# A nanobody against a Ricin B lectin domain protein from Rhizophagus

The surface covered by this nanobody is a patch of strands and connecting loops on a Ricin B lectin domain-containing protein from Rhizophagus. It mixes leucine, valine and isoleucine side chains with asparagines, lysines and exposed backbone. All structures and outcomes here are computed predictions, and real binding may differ.

Target sequence, which may be one domain of the protein: MYKYFLTLHCLKTTLQNKIKMKFNLFLLLLATLLAVGSSQQQKTYTIRDPKSKLYWAADKTNHIGLQVAGAKWILTTAPGGFTISPSNNPDLYVTYKGNGNLLTLEGNIFQLNQEWIFVPSKASEHAIQLVQHSNQFANIGNNGFIIAGTNQLGWIFEEK

Starting nanobody: EVQLQESGGGLVQAGGSLRLSCAASGSISRYAIMGWYRQAPGKQREVVAVIRSGGSTDYVDSVKGRFTISRDNAKNTVYLQMNSLKPEDTAVYYCNVLLGGYGGKSEWGKGTLVTVSS

Computed backbone of the complex, before any changes:
Amino acid sequence: MYKYFLTLHCLKTTLQNKIKMKFNLFLLLLATLLAVGSSQQQKTYTIRDPKSKLYWAADKTNHIGLQVAGAKWILTTAPGGFTISPSNNPDLYVTYKGNGNLLTLEGNIFQLNQEWIFVPSKASEHAIQLVQHSNQFANIGNNGFIIAGTNQLGWIFEEK
Amino acid sequence: EVQLQESGGGLVQAGGSLRLSCAASGSISRYAIMGWYRQAPGKQREVVAVIRSGGSTDYVDSVKGRFTISRDNAKNTVYLQMNSLKPEDTAVYYCNVLLGGYGGKSEWGKGTLVTVSS
């Protein structure tokens, strides 16, 4: 009987330690997510259309097109969301210029038209929603340029 | 929606050439991007070449200098000229179109098999 009670106590303690470890791993994951957001890490991402498998890339007119080779982008925490910058020109920001218009890369001061929210949709896809206008999303326009539009297109972000 | 039909696949010796065609059931002038993709056995489908409505082209590195994408709006057809073929080019080749301004809709052909023997 006494041996039985000691065995149950050890099993209970072991189970509680396992639960504490799972909760501590969850807190560590949450802390690493907060640290990434607060540290402004220079992690870079490709942004891909899952249907065509083509990637966002800046062109020499400071517009964004879909291309075969994946350009790298920096996502930086901002008050309302994130800014999006090309890694090879990080002083430029993806900028909303009105519904149906091309997204542009501009070196302006921090503005709400340069802040984006990444909204989960299906599978690993995220819509790229403008903070300034919640009905505006990154879309695909004519000739494969990225425009602002009201359709919620999903994009794939991959750390590189 | 548009229908796409690939043709021109077949068996060819290494170093040979093939020309793939993708016939569209409607005008191709409205597509933002048209392209050729390939899927080798046991691999994911990959982009090979794209051509934009303005005529600019882009290629995956492994085919640069060997493959040429072109379009003929009068024939509603996109072509892939494949030269200096290698056994590694063996795959099912698919035509794809991307519609601009329509939520990024994409349409696929049925595919045409290219086999490059050594």

Numbering is sequential along each chain and follows no antibody scheme.

At the outset, the binder's I33 in CDR1 rests against target L54, L66 and G144, while framework residues Y37 and V47 meet target S52 and V68. CDR2 reaches from target L66 and V68 to N143, and CDR3 lies against target I140 and K51. Each trial makes replacements in the binder and is compared with the reference, the best design up to that point.

## Trial 1: M34L and G54N

M34, in CDR1, has no lasting contact with the target. G54, in CDR2, hydrogen bonds through its backbone to target N143. With both replaced, predicted affinity increases, and the variant becomes the reference.

L34 also stays clear of the target, while N54 keeps the backbone bond and settles against N143. That added contact is a plausible source of the gain, although an internal effect of L34 cannot be excluded.

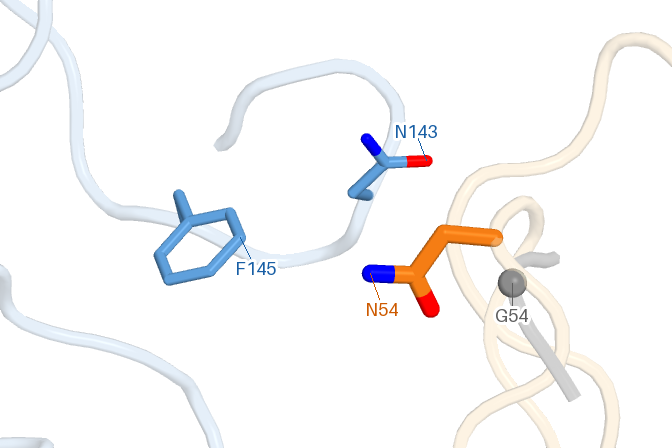
G54N beside target N143 and F145, with the old side chain in gray, the new one in orange and target residues in blue. These views use one predicted model apiece and draw its polar contacts as dashes; only those that persist from model to model count as bonds in the text.

## Trial 2: S53N

The hydroxyl of S53, in CDR2, hydrogen bonds to target N143. The asparagine variant is predicted to bind more tightly and is carried forward.

N53 bonds to the same partner through its backbone. Asparagine is common in tight turns and may favor a loop shape that presents the backbone well to N143.

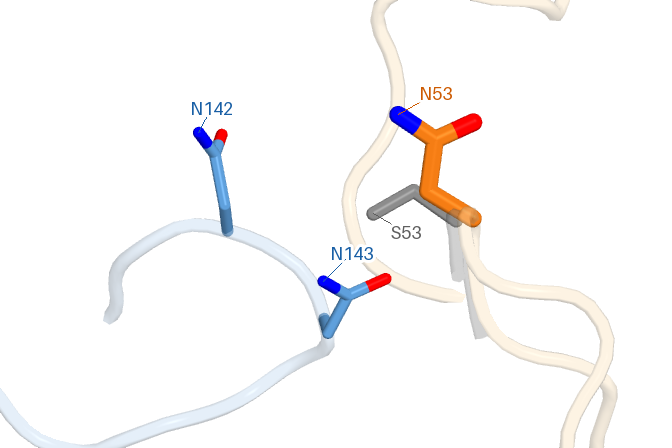
S53N near target N142 and N143.

## Trial 3: N53F

Phenylalanine replaces the CDR2 residue whose backbone bonds to target N143. Predicted affinity decreases, so N53 stays.

F53 finds no stable partner, and the CDR1 contacts rearrange. Binder Y31 and I33 pick up contacts around target N142 and N143, but A32 leaves N142 and I33 leaves target L54 and L66. The bulky ring seems to shift the binder at the expense of hydrophobic packing.

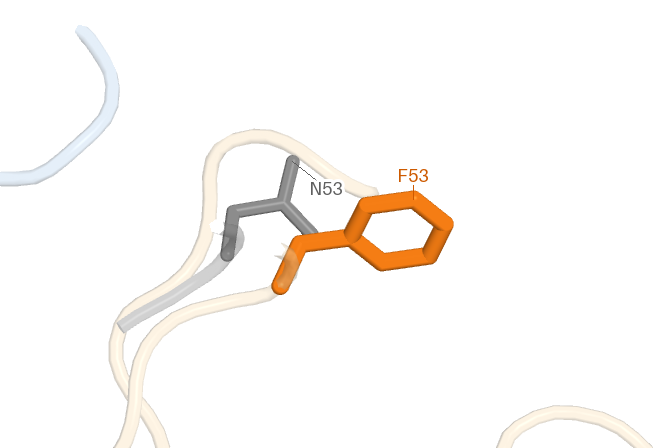
N53F, with the old binder laid onto the new pose and no target residue close enough to draw.

## Trial 4: D58W and G103R

D58, in CDR2, lies against target V68 and hydrogen bonds to its backbone. G103, in CDR3, makes a backbone hydrogen bond to target K51. The double variant is predicted to bind far more weakly and is set aside.

No reliable bound arrangement emerges. Tryptophan cannot accept a hydrogen bond as aspartate does, and arginine brings positive charge near a lysine, so either replacement could be responsible.

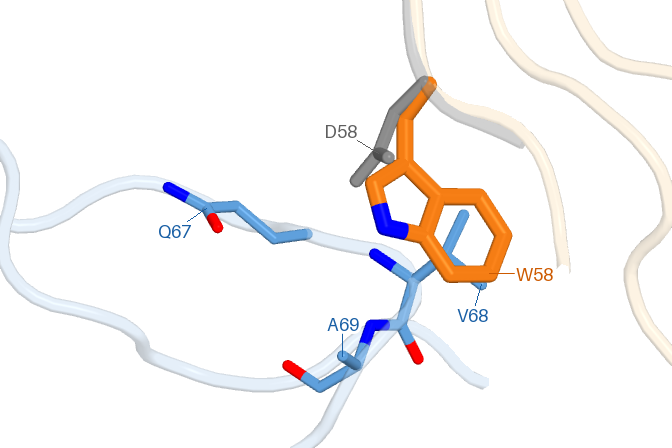
D58W near target Q67, V68 and A69, with the variant laid onto the earlier design's pose.

## Trial 5: G103T

Here the CDR3 glycine that bonds to target K51 is replaced alone. Predicted affinity falls, and the reference is unchanged.

T103 only grazes target K51, N151 and L153. The backbone bond disappears, as does the contact of binder A32 with target N142. A branched side chain may obstruct a loop conformation available to glycine.

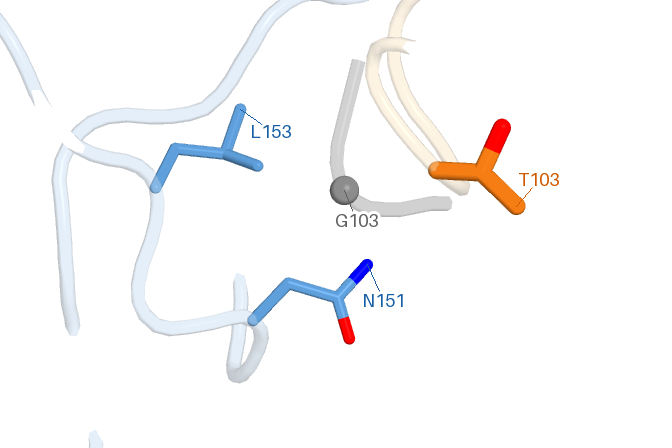
G103T near target N151 and L153.

## Trial 6: G104P

The neighboring CDR3 glycine, G104, brushes target K51, I140 and L153. With proline here, the binder is predicted to bind more weakly, and glycine is retained.

P104 sits more firmly against K51, so the contacts alone do not explain the loss. Its ring restricts the backbone and removes an amide hydrogen, which may suit this loop poorly.

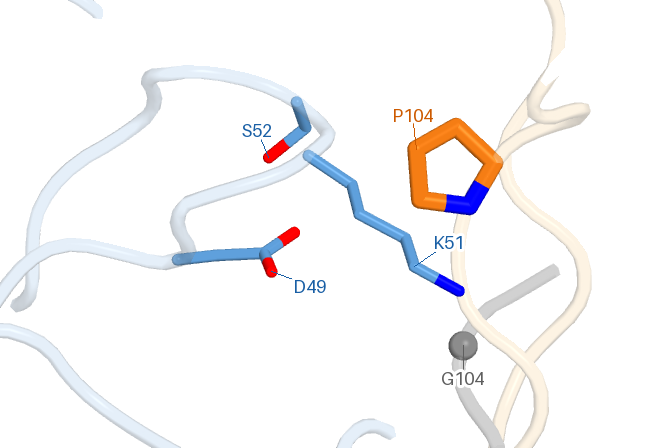
G104P near target D49, K51 and S52, with the old binder laid onto the new pose.

## Trial 7: N53E and D58L

Both replacements fall in CDR2, where N53 bonds through its backbone to target N143 and D58 holds the backbone of target V68. Predicted affinity decreases sharply, and neither is kept.

The variant has no dependable placement on the target. Leucine might seem a match for valine, but its side chain cannot hydrogen bond to the V68 backbone. Glutamate may also disturb the turn, and the two effects cannot be separated.

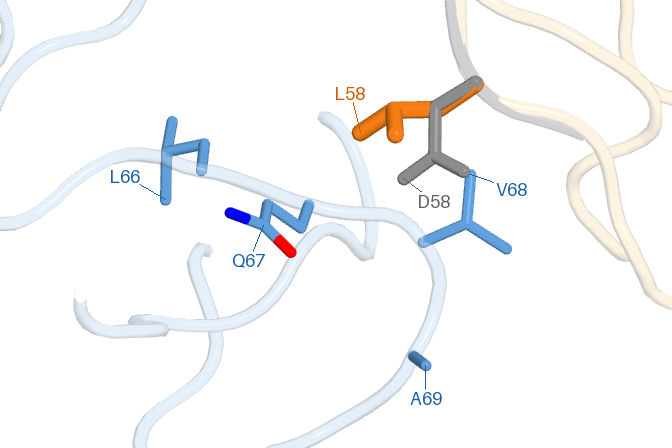
D58L near target L66, Q67, V68 and A69, with the variant laid onto the earlier design's pose.

## Trial 8: D58E and G103H

This pair lengthens the CDR2 acid that bonds to target V68 and puts a ring on the CDR3 glycine that bonds to target K51. The result is a large drop in predicted affinity, leaving the reference in place.

E58 lies against target Q67 and V68 and bonds to the backbones of V68 and A69, while binder V50 also meets V68. H103 has no persistent contact. The longer acid may displace CDR2 despite its extra contacts, or histidine may distort CDR3.

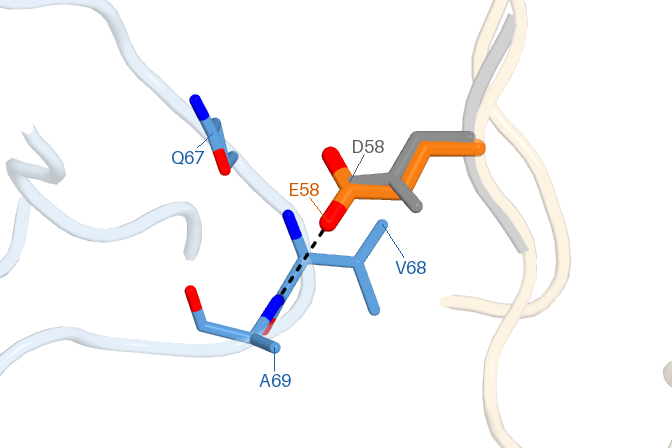
D58E beside target Q67, V68 and A69.

## Trial 9: R52H

Binder R52, in CDR2, hydrogen bonds to the backbone of target L66 and rests against target N143. The histidine variant is predicted to bind much more weakly and is dropped.

It yields no trustworthy bound structure. Arginine's long side chain links two separate segments of the target, and histidine is probably too short to do the same.

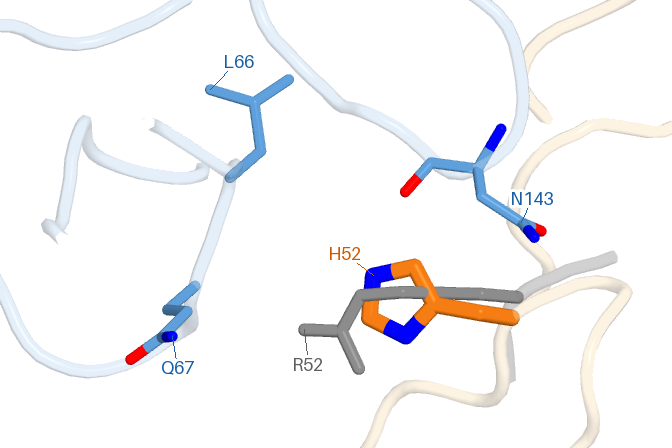
R52H near target L66, Q67 and N143.

## Trial 10: D58N

Asparagine preserves the size of D58, the CDR2 partner of target V68, while removing its charge. Predicted affinity decreases steeply, so aspartate remains.

N58 keeps both the packing and the hydrogen bond to the V68 backbone. Elsewhere, binder N53 loses its bond to target N143, and binder R52 gains one to that residue's backbone. These changes hardly account for so large a loss. The charge may strengthen the bond to V68 or help organize CDR2.

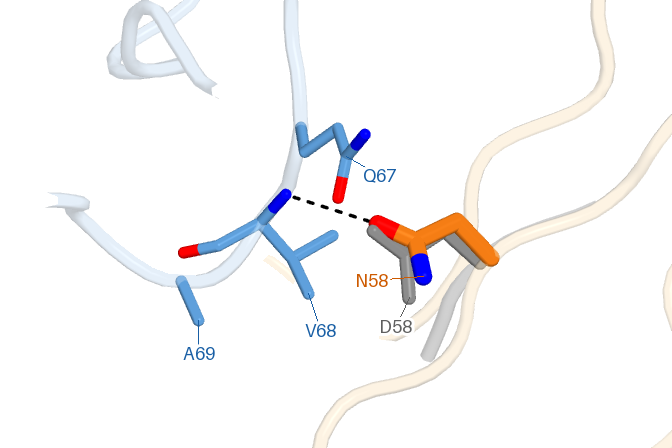
D58N beside target Q67, V68 and A69.

## Trial 11: K105E

K105, in CDR3, makes only glancing contact with target K51. Reversing its charge increases predicted affinity, and this variant becomes the reference.

E105 touches K51 just as lightly, with no salt bridge, while binder L98 now rests against target S52. Relief of repulsion between the lysines is a likely explanation.

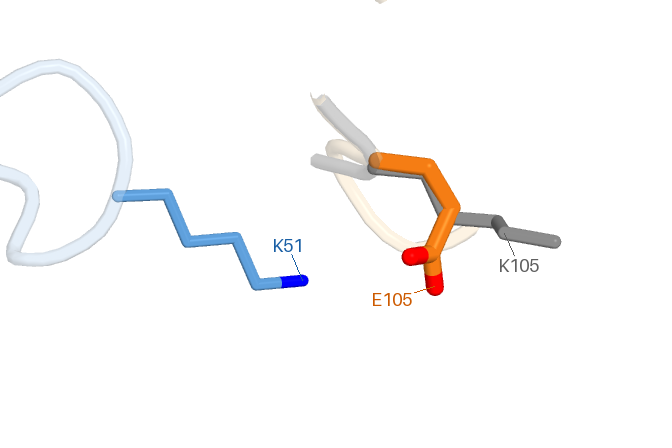
K105E near target K51.

## Trial 12: G103A

Alanine adds just a methyl group to the CDR3 glycine whose backbone bonds to target K51. The variant is predicted to bind more weakly and is not adopted.

A103 loses that bond and skims target N151 and L153. Binder Y102 gains a backbone bond to N151 and binder V50 meets target V68, but L98 leaves target S52. Together with the threonine result, this suggests that the loop needs glycine's flexibility or lack of bulk here.

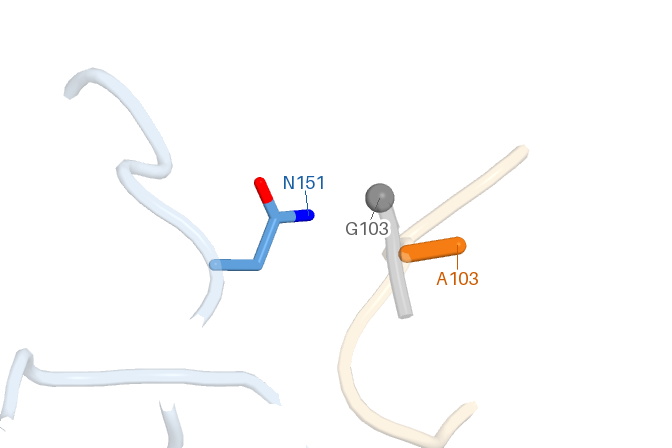
G103A near target N151.

## Trial 13: G100D and G104D

Both CDR3 glycines touch the target lightly, G100 at I140 and G141, and G104 at K51 and L153. With aspartate at both positions, predicted affinity rises, giving a new reference.

D100 only grazes I140, and D104 makes no sustained contact. Binder E105 now lies against K51, while G103 loses its backbone bond to that lysine, so the bond is evidently dispensable. Added negative charge near K51 or a better loop shape could explain the gain, which cannot be assigned to either aspartate alone.

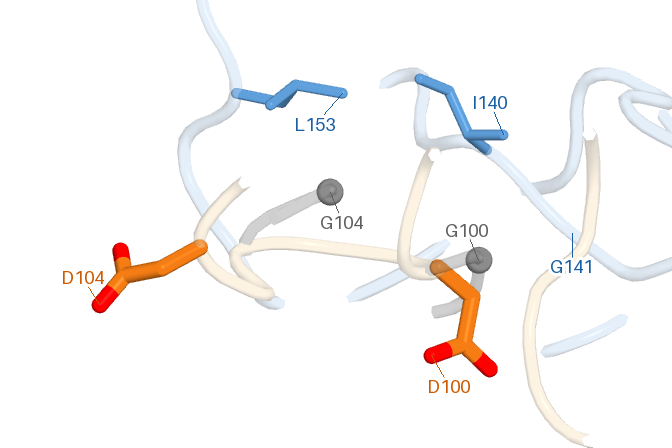
G100D and G104D near target I140, G141 and L153.

## Trial 14: D58S

Serine shortens and neutralizes the CDR2 side chain that grips target V68 and its backbone. Binding is predicted to be far weaker, and D58 is kept.

S58 leaves V68 and hydrogen bonds to target Q67, as does binder R52, while G103 regains its bond to target K51. These bonds apparently cannot substitute for a carboxylate placed at the V68 backbone.

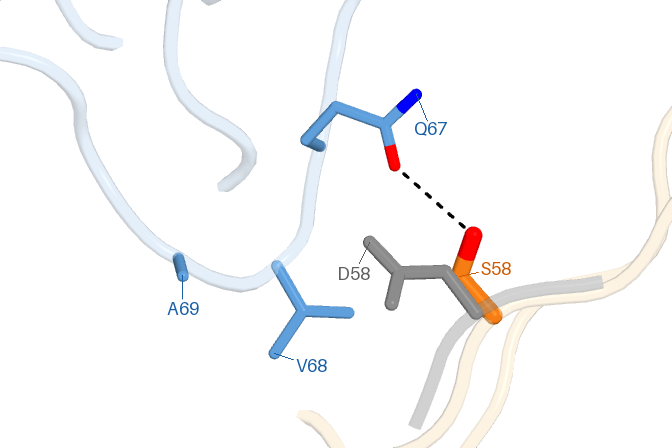
D58S near target Q67, V68 and A69.

## Trial 15: N54D

Binder N54, in CDR2, lies against target N143 and bonds to it through the backbone. Aspartate leaves predicted affinity essentially unchanged, and the reference keeps asparagine.

D54 reproduces both interactions, suggesting that shape and backbone geometry matter more than charge at this position.

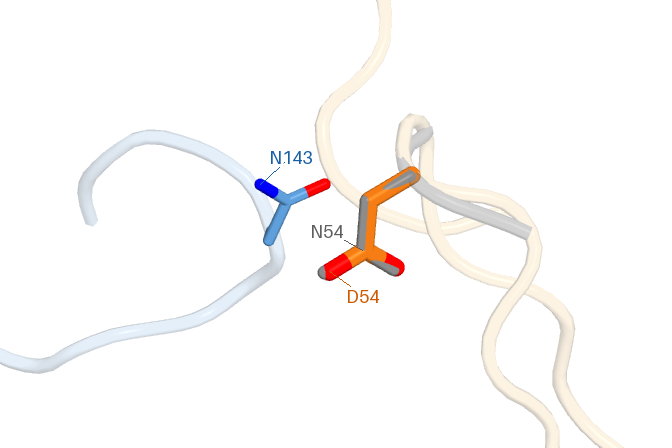
N54D beside target N143.

## Trial 16: E105Q

E105, in CDR3, rests against target K51. With the neutral amide in its place, the binder is predicted to bind about as tightly, so the reference stands.

Q105 keeps the contact and adds a hydrogen bond to the K51 backbone, while binder V60 meets target V68. Negative charge appears unnecessary here, at least with D100 and D104 present.

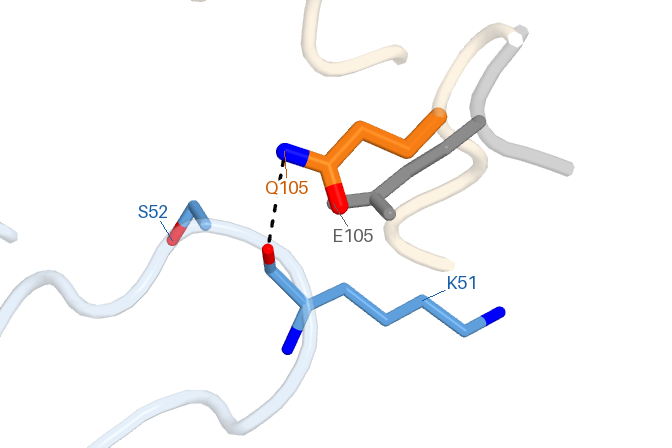
E105Q beside target K51 and S52.

## Trial 17: E105F

An aromatic ring replaces the same CDR3 glutamate next to target K51. Predicted affinity holds roughly level, and E105 is retained.

F105 lies against target K51 and S52, while binder L98 loses S52. Binder D104 forms a salt bridge with K51, and A32 regains target N142. That such different side chains serve equally supports the inference that K105E helped mainly by removing a positive charge.

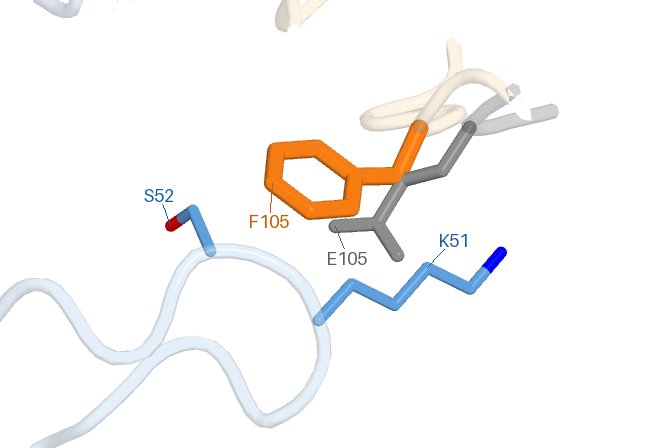
E105F beside target K51 and S52.

## The final design

The best design overall comes from trial 13 and carries M34L, S53N, G54N, G100D, G104D and K105E. It is predicted to bind far more tightly than the starting nanobody, with a well-defined modelled interface.

Final nanobody: EVQLQESGGGLVQAGGSLRLSCAASGSISRYAILGWYRQAPGKQREVVAVIRNNGSTDYVDSVKGRFTISRDNAKNTVYLQMNSLKPEDTAVYYCNVLLDGYGDESEWGKGTLVTVSS

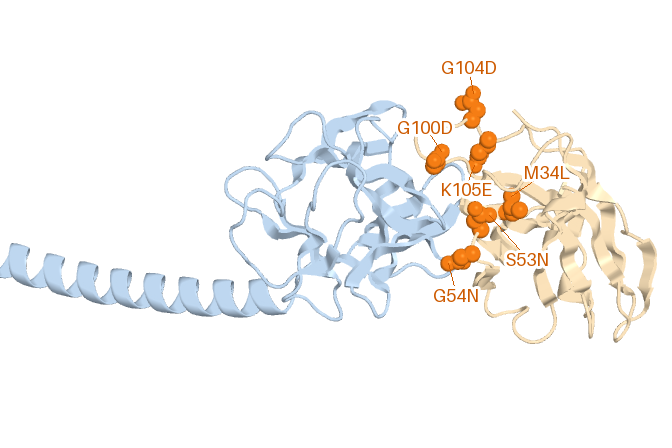
The whole final complex, with the target in pale blue, the binder in pale orange and side chains that differ from the start as orange spheres.

## What this target wants from a binder

The predictions favor a CDR2 that engages the target's exposed backbone, with arginine at binder position 52 reaching L66 and aspartate at 58 reaching V68. Every variant that alters either suffers a large predicted loss, even the conservative D58N. Facing target N143, asparagine is preferred at binder position 53, and asparagine or aspartate suits 54.

Binder I33, V47, V50 and L98 supply hydrophobic contact with target L54, L66, V68 and I140. Binder Y37, G101 and Y102 hydrogen bond to the backbones of target S52, I140 and Q152, respectively. These positions were not varied, so their importance is inferred from the modelled structure alone.

In CDR3, the predictions favor glycine at 103, the aspartate pair at 100 and 104, and an acidic or neutral residue at 105 beside target K51. They argue against lysine at 105, proline at 104, added bulk at 103 and phenylalanine at 53.